Nanobody variants against a RelE/StbE family toxin

The target is a bacterial mRNA interferase of the RelE/StbE family, the toxin of a type II toxin-antitoxin system.

Target sequence: MAGYSIFFRKSVEKDLSGIPKKDVMKILGRIKDLENDPRPPGSEKLTGQERYRLRQRKYRIVYTIQDDELTVWIVTIGHGKDVYR

Starting nanobody (VHH) sequence: AVQLQASGGGFVQPGGSLRLSCAASGFTFGLYSMGWFRQAPGKEREFVSAILGFNGDTYYADSVKGRFTISRDNSKNTVYLQMNSLRAEDTATYYCAARLGSVETPADGYDYWGQGTQVTVSS

The two are predicted to dock like this:
């Protein structure tokens, strides 16, 4: 089935290292849903950027979409106020 | 590109042991759960074992519990299957597979597949 492929910047493993494992599994489940719809309800395009943001509880997932290549790149994951630093 | 490369298969007598390896590239290995499946001629591909990406929890089909041990080495991007006390019914092509997030037992839950390695258990 044609869907989006999910890739992660190398730094994302570090972003997740301090998050409880149960929360990491929920975050990754939310990210996997982007394979079917990279712009789900609750996704926001960030003003002035070619980046998108999705929330999972207190966490923020920042990602890019490459529609031509059917690819999503996960750029950062973190607590909401820390994601843009 | 994503590649999964299984190796370590061969011929072994009943009661013997083999260790399978699956080397991965092209994705962030530590975020993916890894699974082993097997398929004998004329049969459907069946779940053998899986290991969760970031906490290392392991899962086994009932037919292999106590005999097979799955492990992973994230520094080498490799998953292993130690197969002990092998039986004739373990004869199959063994495939490694990867999926993002948690473990699934149905094969169609996995996104990436290796080419497989043959295991033959015979007197």
């Amino acid at each position: 089935m044609a869907g989006y492929s999910i890739f992660f910047r190398k730094s994302v493993e570090k972003d997740l290292s301090g998050i409880p494992k149960k929360d990491v599994m929920k975050i990754l489940g939310r990210i996997k849903d982007l394979e079917n719809d990279p712009r789900p309800p609750g996704s926001e395009k960030l003003t002035g950027q070619e980046r998108y943001r999705l929330r999972q509880r207190k966490y923020r997932i920042v990602y890019t979409i490459q529609d031509d290549e059917l690819t999503v790149w996960i750029v950062t994951i973190g607590h909401g106020k820390d994601v843009y630093r | 590109a994503v590649q999964l490369q299984a190796s370590g298969g061969g011929f072994v007598q009943p009661g013997g042991s083999l260790r399978l390896s699956c080397a991965a590239s092209g994705f962030t290995f530590g975020l993916y759960s890894m699974g082993w499946f097997r398929q004998a001629p004329g049969k459907e591909r069946e779940f053998v074992s899986a290991i969760l990406g970031f906490n290392g929890d392991t899962y086994y089909a009932d037919s292999v519990k106590g005999r097979f041990t799955i492990s992973r080495d994230n520094s080498k991007n490799t998953v292993y299957l130690q197969m002990n006390s092998l039986r004739a019914e373990d004869t199959a092509t063994y495939y490694c597979a990867a999926r993002l997030g948690s473990v699934e037992t149905p094969a169609d839950g996995y996104d990436y597949w290796g080419q497989g390695t043959q295991v033959t258990v015979s007197s």

The site on the target combines a strand, Ser5 to Phe8, with helical residues that are partly hydrophobic (Leu16, Val24, Met25, Leu28, Ile31) and partly charged (Glu13, Lys21, Lys32, Glu35). Numbering is sequential along each chain and follows no antibody scheme.

All structures here are predicted, and the binding outcomes are computed from them, not measured. Each variant makes one mutation in the template, meaning the best design so far, and is compared with it.

1. G101M replaces a CDR3 glycine that just grazes the target's Leu28. Computed binding goes down, and the starting design remains the template. The model cannot place the variant with confidence, possibly because a long side chain has little room against the helix.

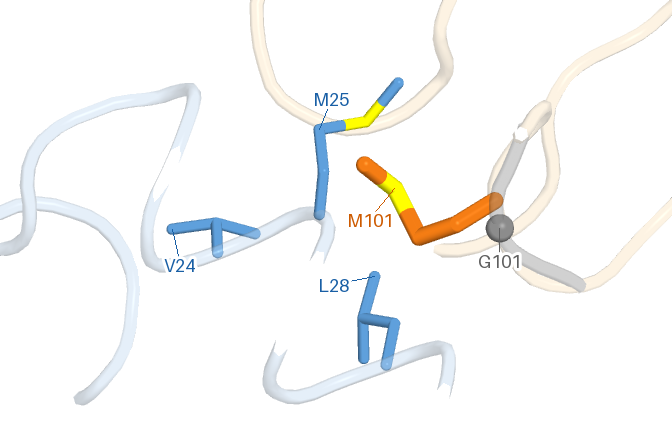
G101M beside target Val24, Met25 and Leu28, with the old residue in gray, the new side chain in orange and target residues in blue. Each close-up shows one of several predicted models, with close polar atoms joined by dashes; the text follows the consensus of the predictions, so the two can differ.

2. F29K changes a CDR1 phenylalanine that has no steady contact with the target. The variant is a poorer predicted binder and is set aside. No reliable pose emerges. Phenylalanine here commonly packs into the nanobody's own fold, so a charge may unsettle the loop.

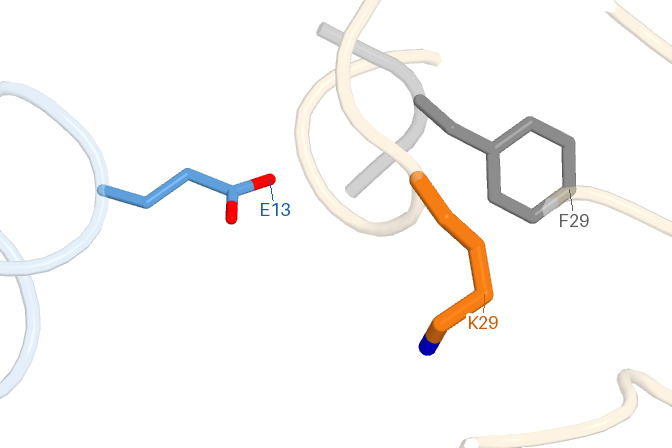
F29K overlaid on the template's pose, with target Glu13.

3. G30S adds a small polar side chain in CDR1, where glycine only brushes the target's Glu13. The modelled interface improves greatly, and this variant becomes the template. Ser30 forms a hydrogen bond with Glu13, which probably turns a glancing contact into an anchor for the loop.

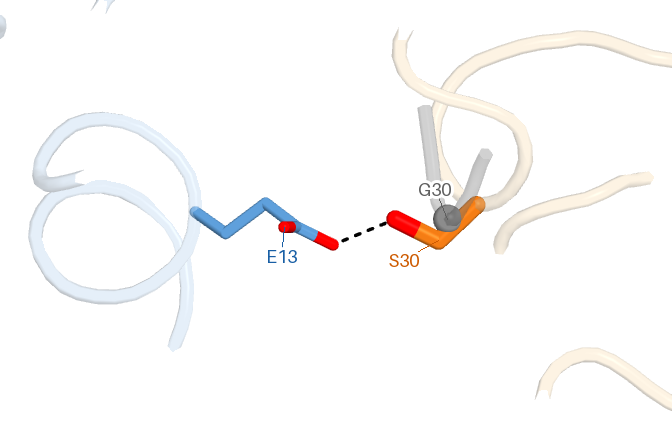
G30S with target Glu13.

4. G26F puts an aromatic ring on a CDR1 glycine in faint contact with the target's Phe7. It is predicted to diminish binding sharply, so Gly26 stays. The binder's placement becomes uncertain, perhaps because the start of the loop needs a backbone shape that glycine adopts more easily.

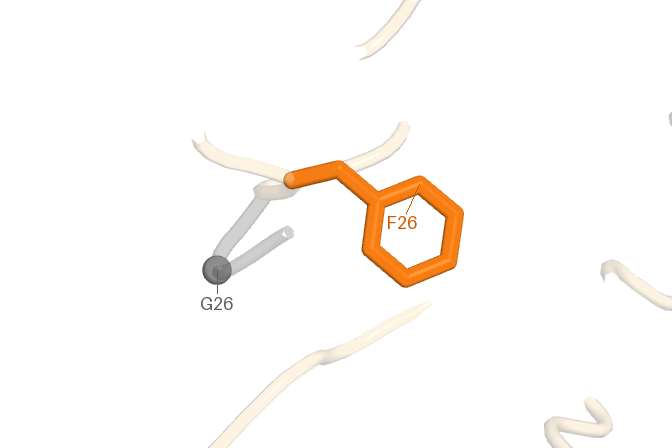
G26F overlaid on the template's pose, with no target residue near enough to draw.

5. R99A shortens a CDR3 arginine that rests against the target's Lys32, although both are positively charged. By the model, the variant is far less likely to bind, and it is dropped. It has no dependable pose, suggesting that arginine's packing or its support of the loop outweighs the repulsion.

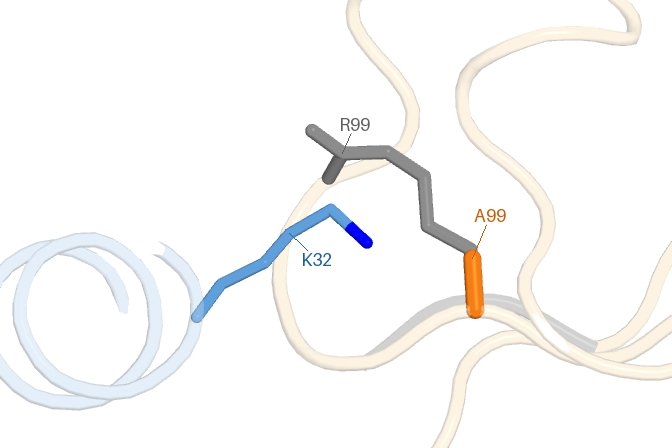
R99A with target Lys32.

6. F54Y adds a hydroxyl to a CDR2 ring that lies against the target's Val24. Computed binding is about the same, and the template keeps Phe54. Tyr54 contacts target Lys21 and Val24 and hydrogen-bonds to the backbone of target Leu16. Elsewhere, binder Leu100 gains contact with target Ile6, while binder Asp57 loses a salt bridge to Lys21. These gains and losses may cancel.

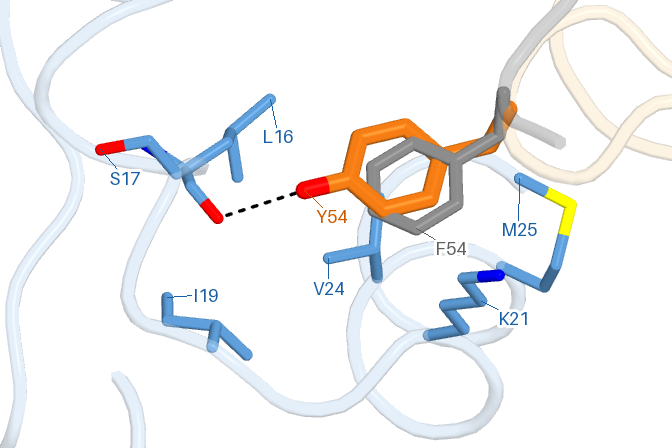
F54Y with target Leu16, Lys21, Val24 and Met25 among the residues drawn.

7. R99Y swaps the CDR3 arginine lying against target Lys32 for a neutral aromatic residue. The modelled interface deteriorates severely, and Arg99 is retained. The model finds no convincing arrangement of the pair, so bulk alone seems unable to stand in for arginine's flexible chain and charged tip.

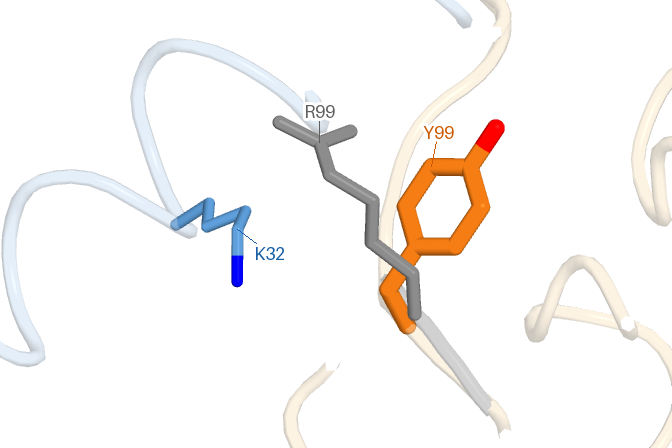
R99Y overlaid on the template's pose, with target Lys32.

8. S33A removes the hydroxyl from a CDR1 serine with no consistent target contact. The mutation is predicted to boost binding and is carried forward alongside Ser30. Ala33 makes no steady contact either, and the salt bridge between binder Asp57 and target Lys21 disappears. The contacts do not explain the gain.

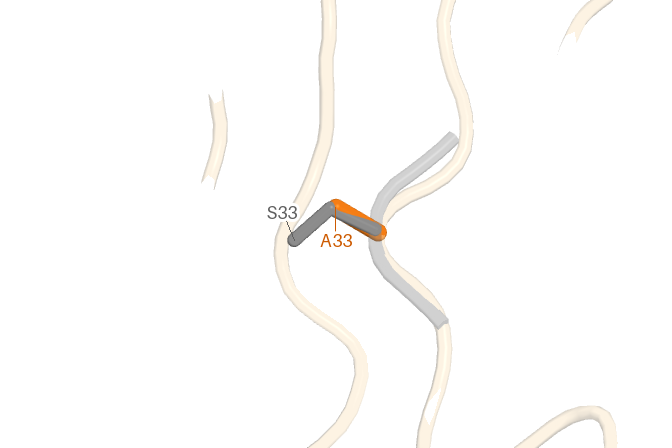
S33A, with no target residue near enough to draw.

9. D111K reverses the charge of a CDR3 aspartate that forms a salt bridge with target Lys32 and sits near the like-charged target Glu35. Predicted binding is essentially unchanged, and the template keeps Asp111. Lys111 hydrogen-bonds to the backbone of target Tyr4, and binder Tyr32 to that of target Ile6. Together with relief of the repulsion from Glu35, these bonds may offset the lost bridge.

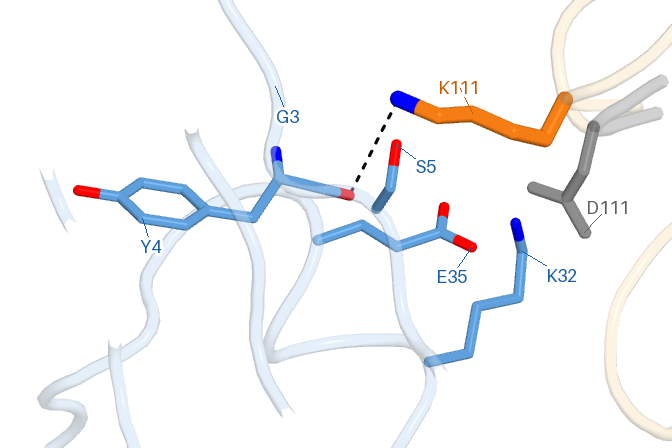
D111K with target Gly3, Tyr4, Ser5, Lys32 and Glu35.

10. G101W places tryptophan where the CDR3 glycine lightly touches target Met25 and Leu28. The result is a much poorer predicted binder, which is not kept. Its pose is unresolved, plausibly because the large ring cannot fit between loop and helix.

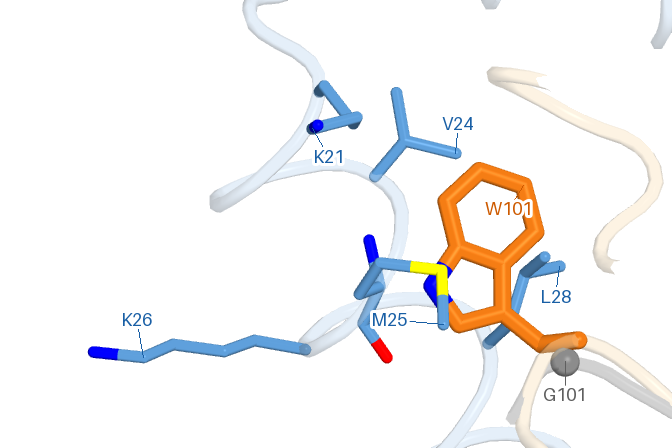
G101W overlaid on the template's pose, with target Lys21, Val24, Met25, Lys26 and Leu28.

11. G101L gives the same glycine, at the edge of target Met25 and Leu28, a branched aliphatic side chain. Computed binding goes down steeply, leaving the template as it is. Again no pose is trustworthy. Methionine, tryptophan and leucine all suit hydrophobic neighbors, so the likely obstacle is lack of space or a need for glycine's backbone freedom.

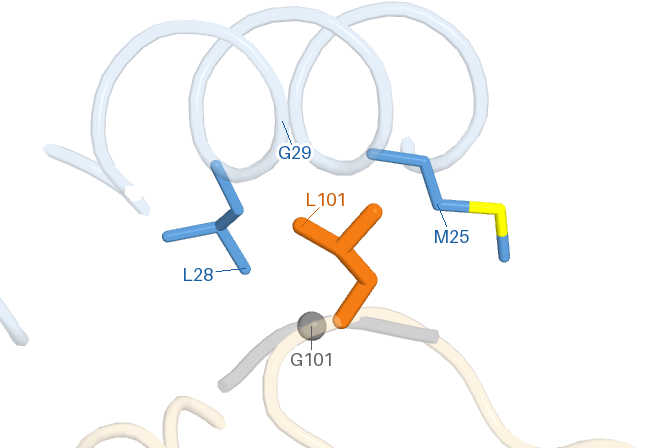
G101L with target Met25, Leu28 and Gly29.

12. R99A, now in the template carrying Ala33, trims the CDR3 arginine that leans on target Lys32. It is predicted to diminish binding greatly and is discarded. As in variant 5, the model cannot settle on a pose, so Ala33 apparently does not ease the dependence on arginine.

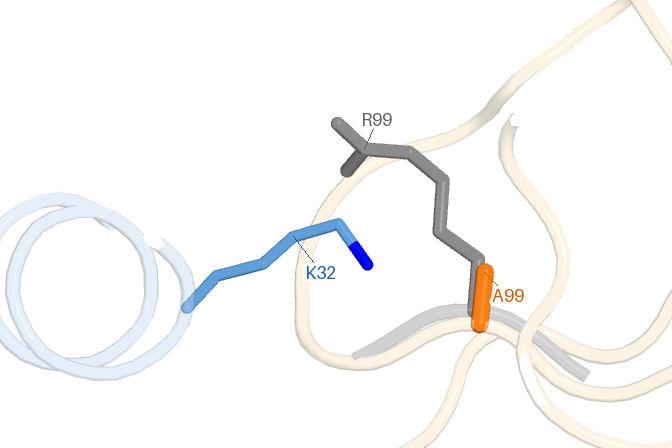
R99A beside target Lys32.

13. F54V substitutes a small branched side chain for the CDR2 ring, which in this template contacts target Lys21, Val24 and Met25. The variant is more likely to bind, by the model, and becomes the template. Val54 keeps those contacts, and binder Leu52 now reaches Met25. The smaller hydrophobic residue may let CDR2 sit more snugly on the helix.

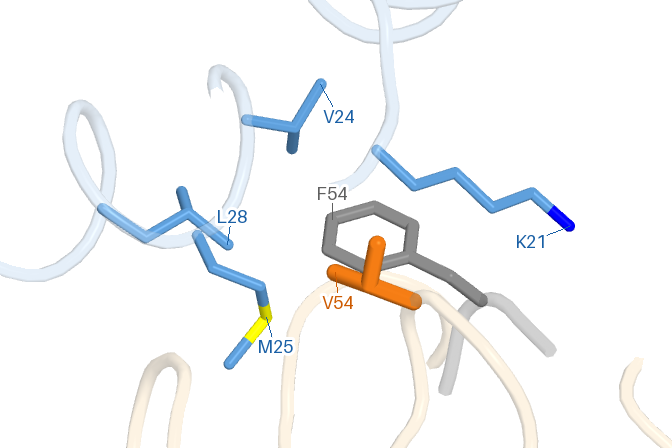
F54V with target Lys21, Val24, Met25 and Leu28.

14. V54K introduces a positive charge where the CDR2 valine nestles against target Lys21, Val24 and Met25. The modelled interface deteriorates markedly, so Val54 stays. No clear binding mode remains. Lysine would probably bring its charge onto a hydrophobic patch and close to the like charge of Lys21.

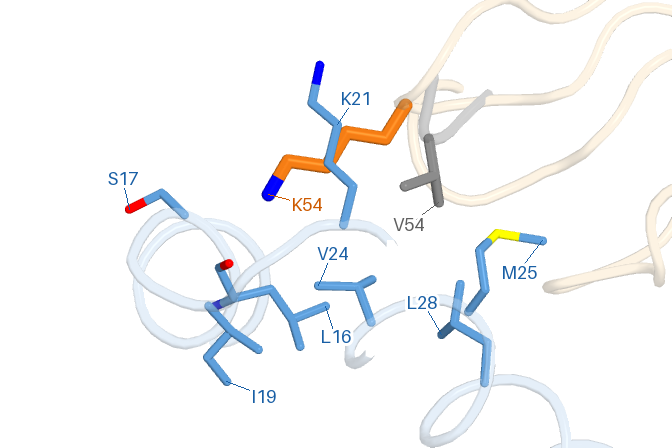
V54K overlaid on the template's pose, with target residues including Lys21, Val24 and Met25.

15. Y32E makes an acidic residue of a CDR1 tyrosine that skims target Ile6 and Phe8. This is a far poorer predicted binder, and the template stands. The nanobody adopts a different pose, with its Glu32 against target Phe7 and Trp73. A carboxylate may be unwelcome beside the hydrophobic strand residues in the original arrangement.

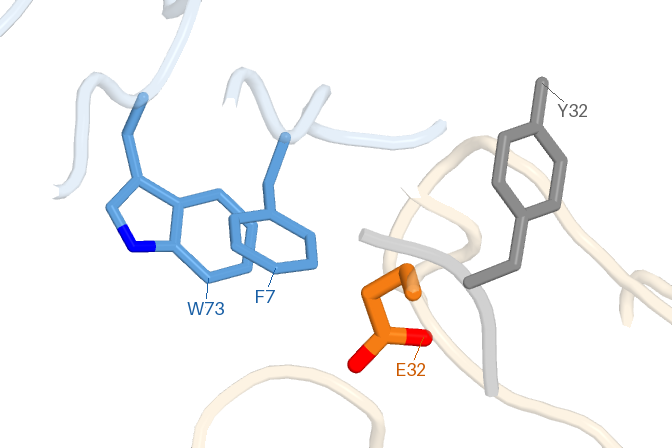
Y32E with target Phe7 and Trp73, the template overlaid on the variant's pose.

16. R99E reverses the charge of the CDR3 arginine alongside target Lys32. Computed binding goes down by a wide margin, and the mutation is not adopted. Although glutamate could in principle pair with lysine, no credible pose appears. Taken with alanine and tyrosine, this suggests a role particular to arginine, perhaps in shaping CDR3.

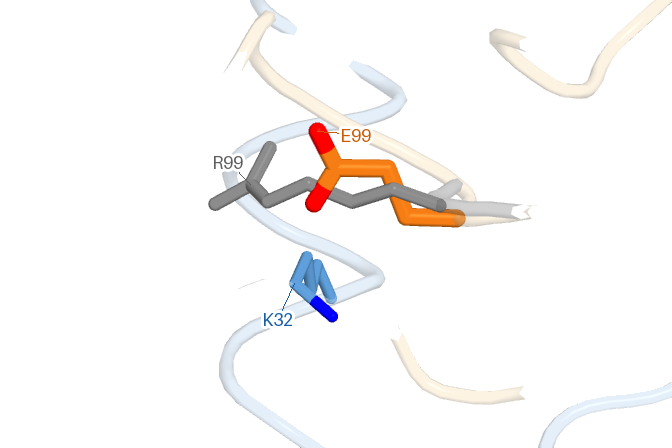
R99E overlaid on the template's pose, with target Lys32.

The best design overall is variant 13, which carries G30S, S33A and F54V. It is a far better predicted binder than the start, and its interface is modelled with confidence.

Final sequence: AVQLQASGGGFVQPGGSLRLSCAASGFTFSLYAMGWFRQAPGKEREFVSAILGVNGDTYYADSVKGRFTISRDNSKNTVYLQMNSLRAEDTATYYCAARLGSVETPADGYDYWGQGTQVTVSS

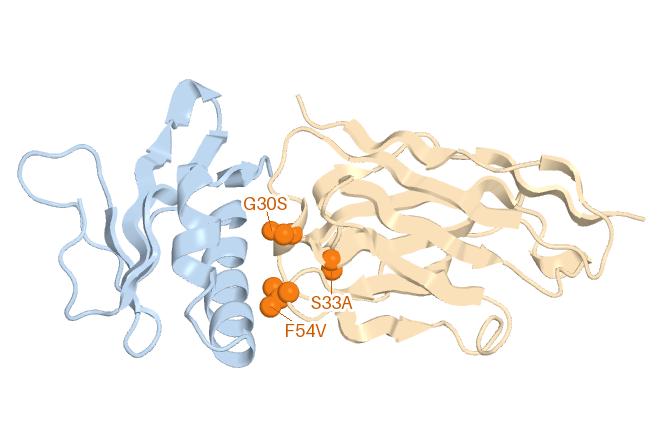
The whole final complex, with the target in pale blue, the binder in pale orange and the side chains that differ from the start as orange spheres.

The predictions favor a binder that covers this target's hydrophobic surface with aliphatic side chains. Binder Leu31 meets target Phe8, Leu16 and Leu28, and binder Leu100 meets target Ile6, Phe8, Ile31 and Lys32, though neither leucine is varied here. In CDR2, Leu52 lies on target Met25, and Val54 on target Lys21, Val24 and Met25. Position 54 tolerates phenylalanine or tyrosine but does best with compact valine.

Around that core, the predictions favor serine at binder position 30 to hydrogen-bond with target Glu13, which binder Thr28 also contacts. They prefer alanine to serine at position 33, for no visible reason, and favor keeping Arg99 despite the like charge of target Lys32. The salt bridge from binder Asp111 to Lys32 appears replaceable.

The binder changes to avoid, by the model, are bulky residues at Gly26 or Gly101, lysine at 29 or 54, glutamate at 32, and replacement of Arg99, even by a residue whose charge looks better matched to the target.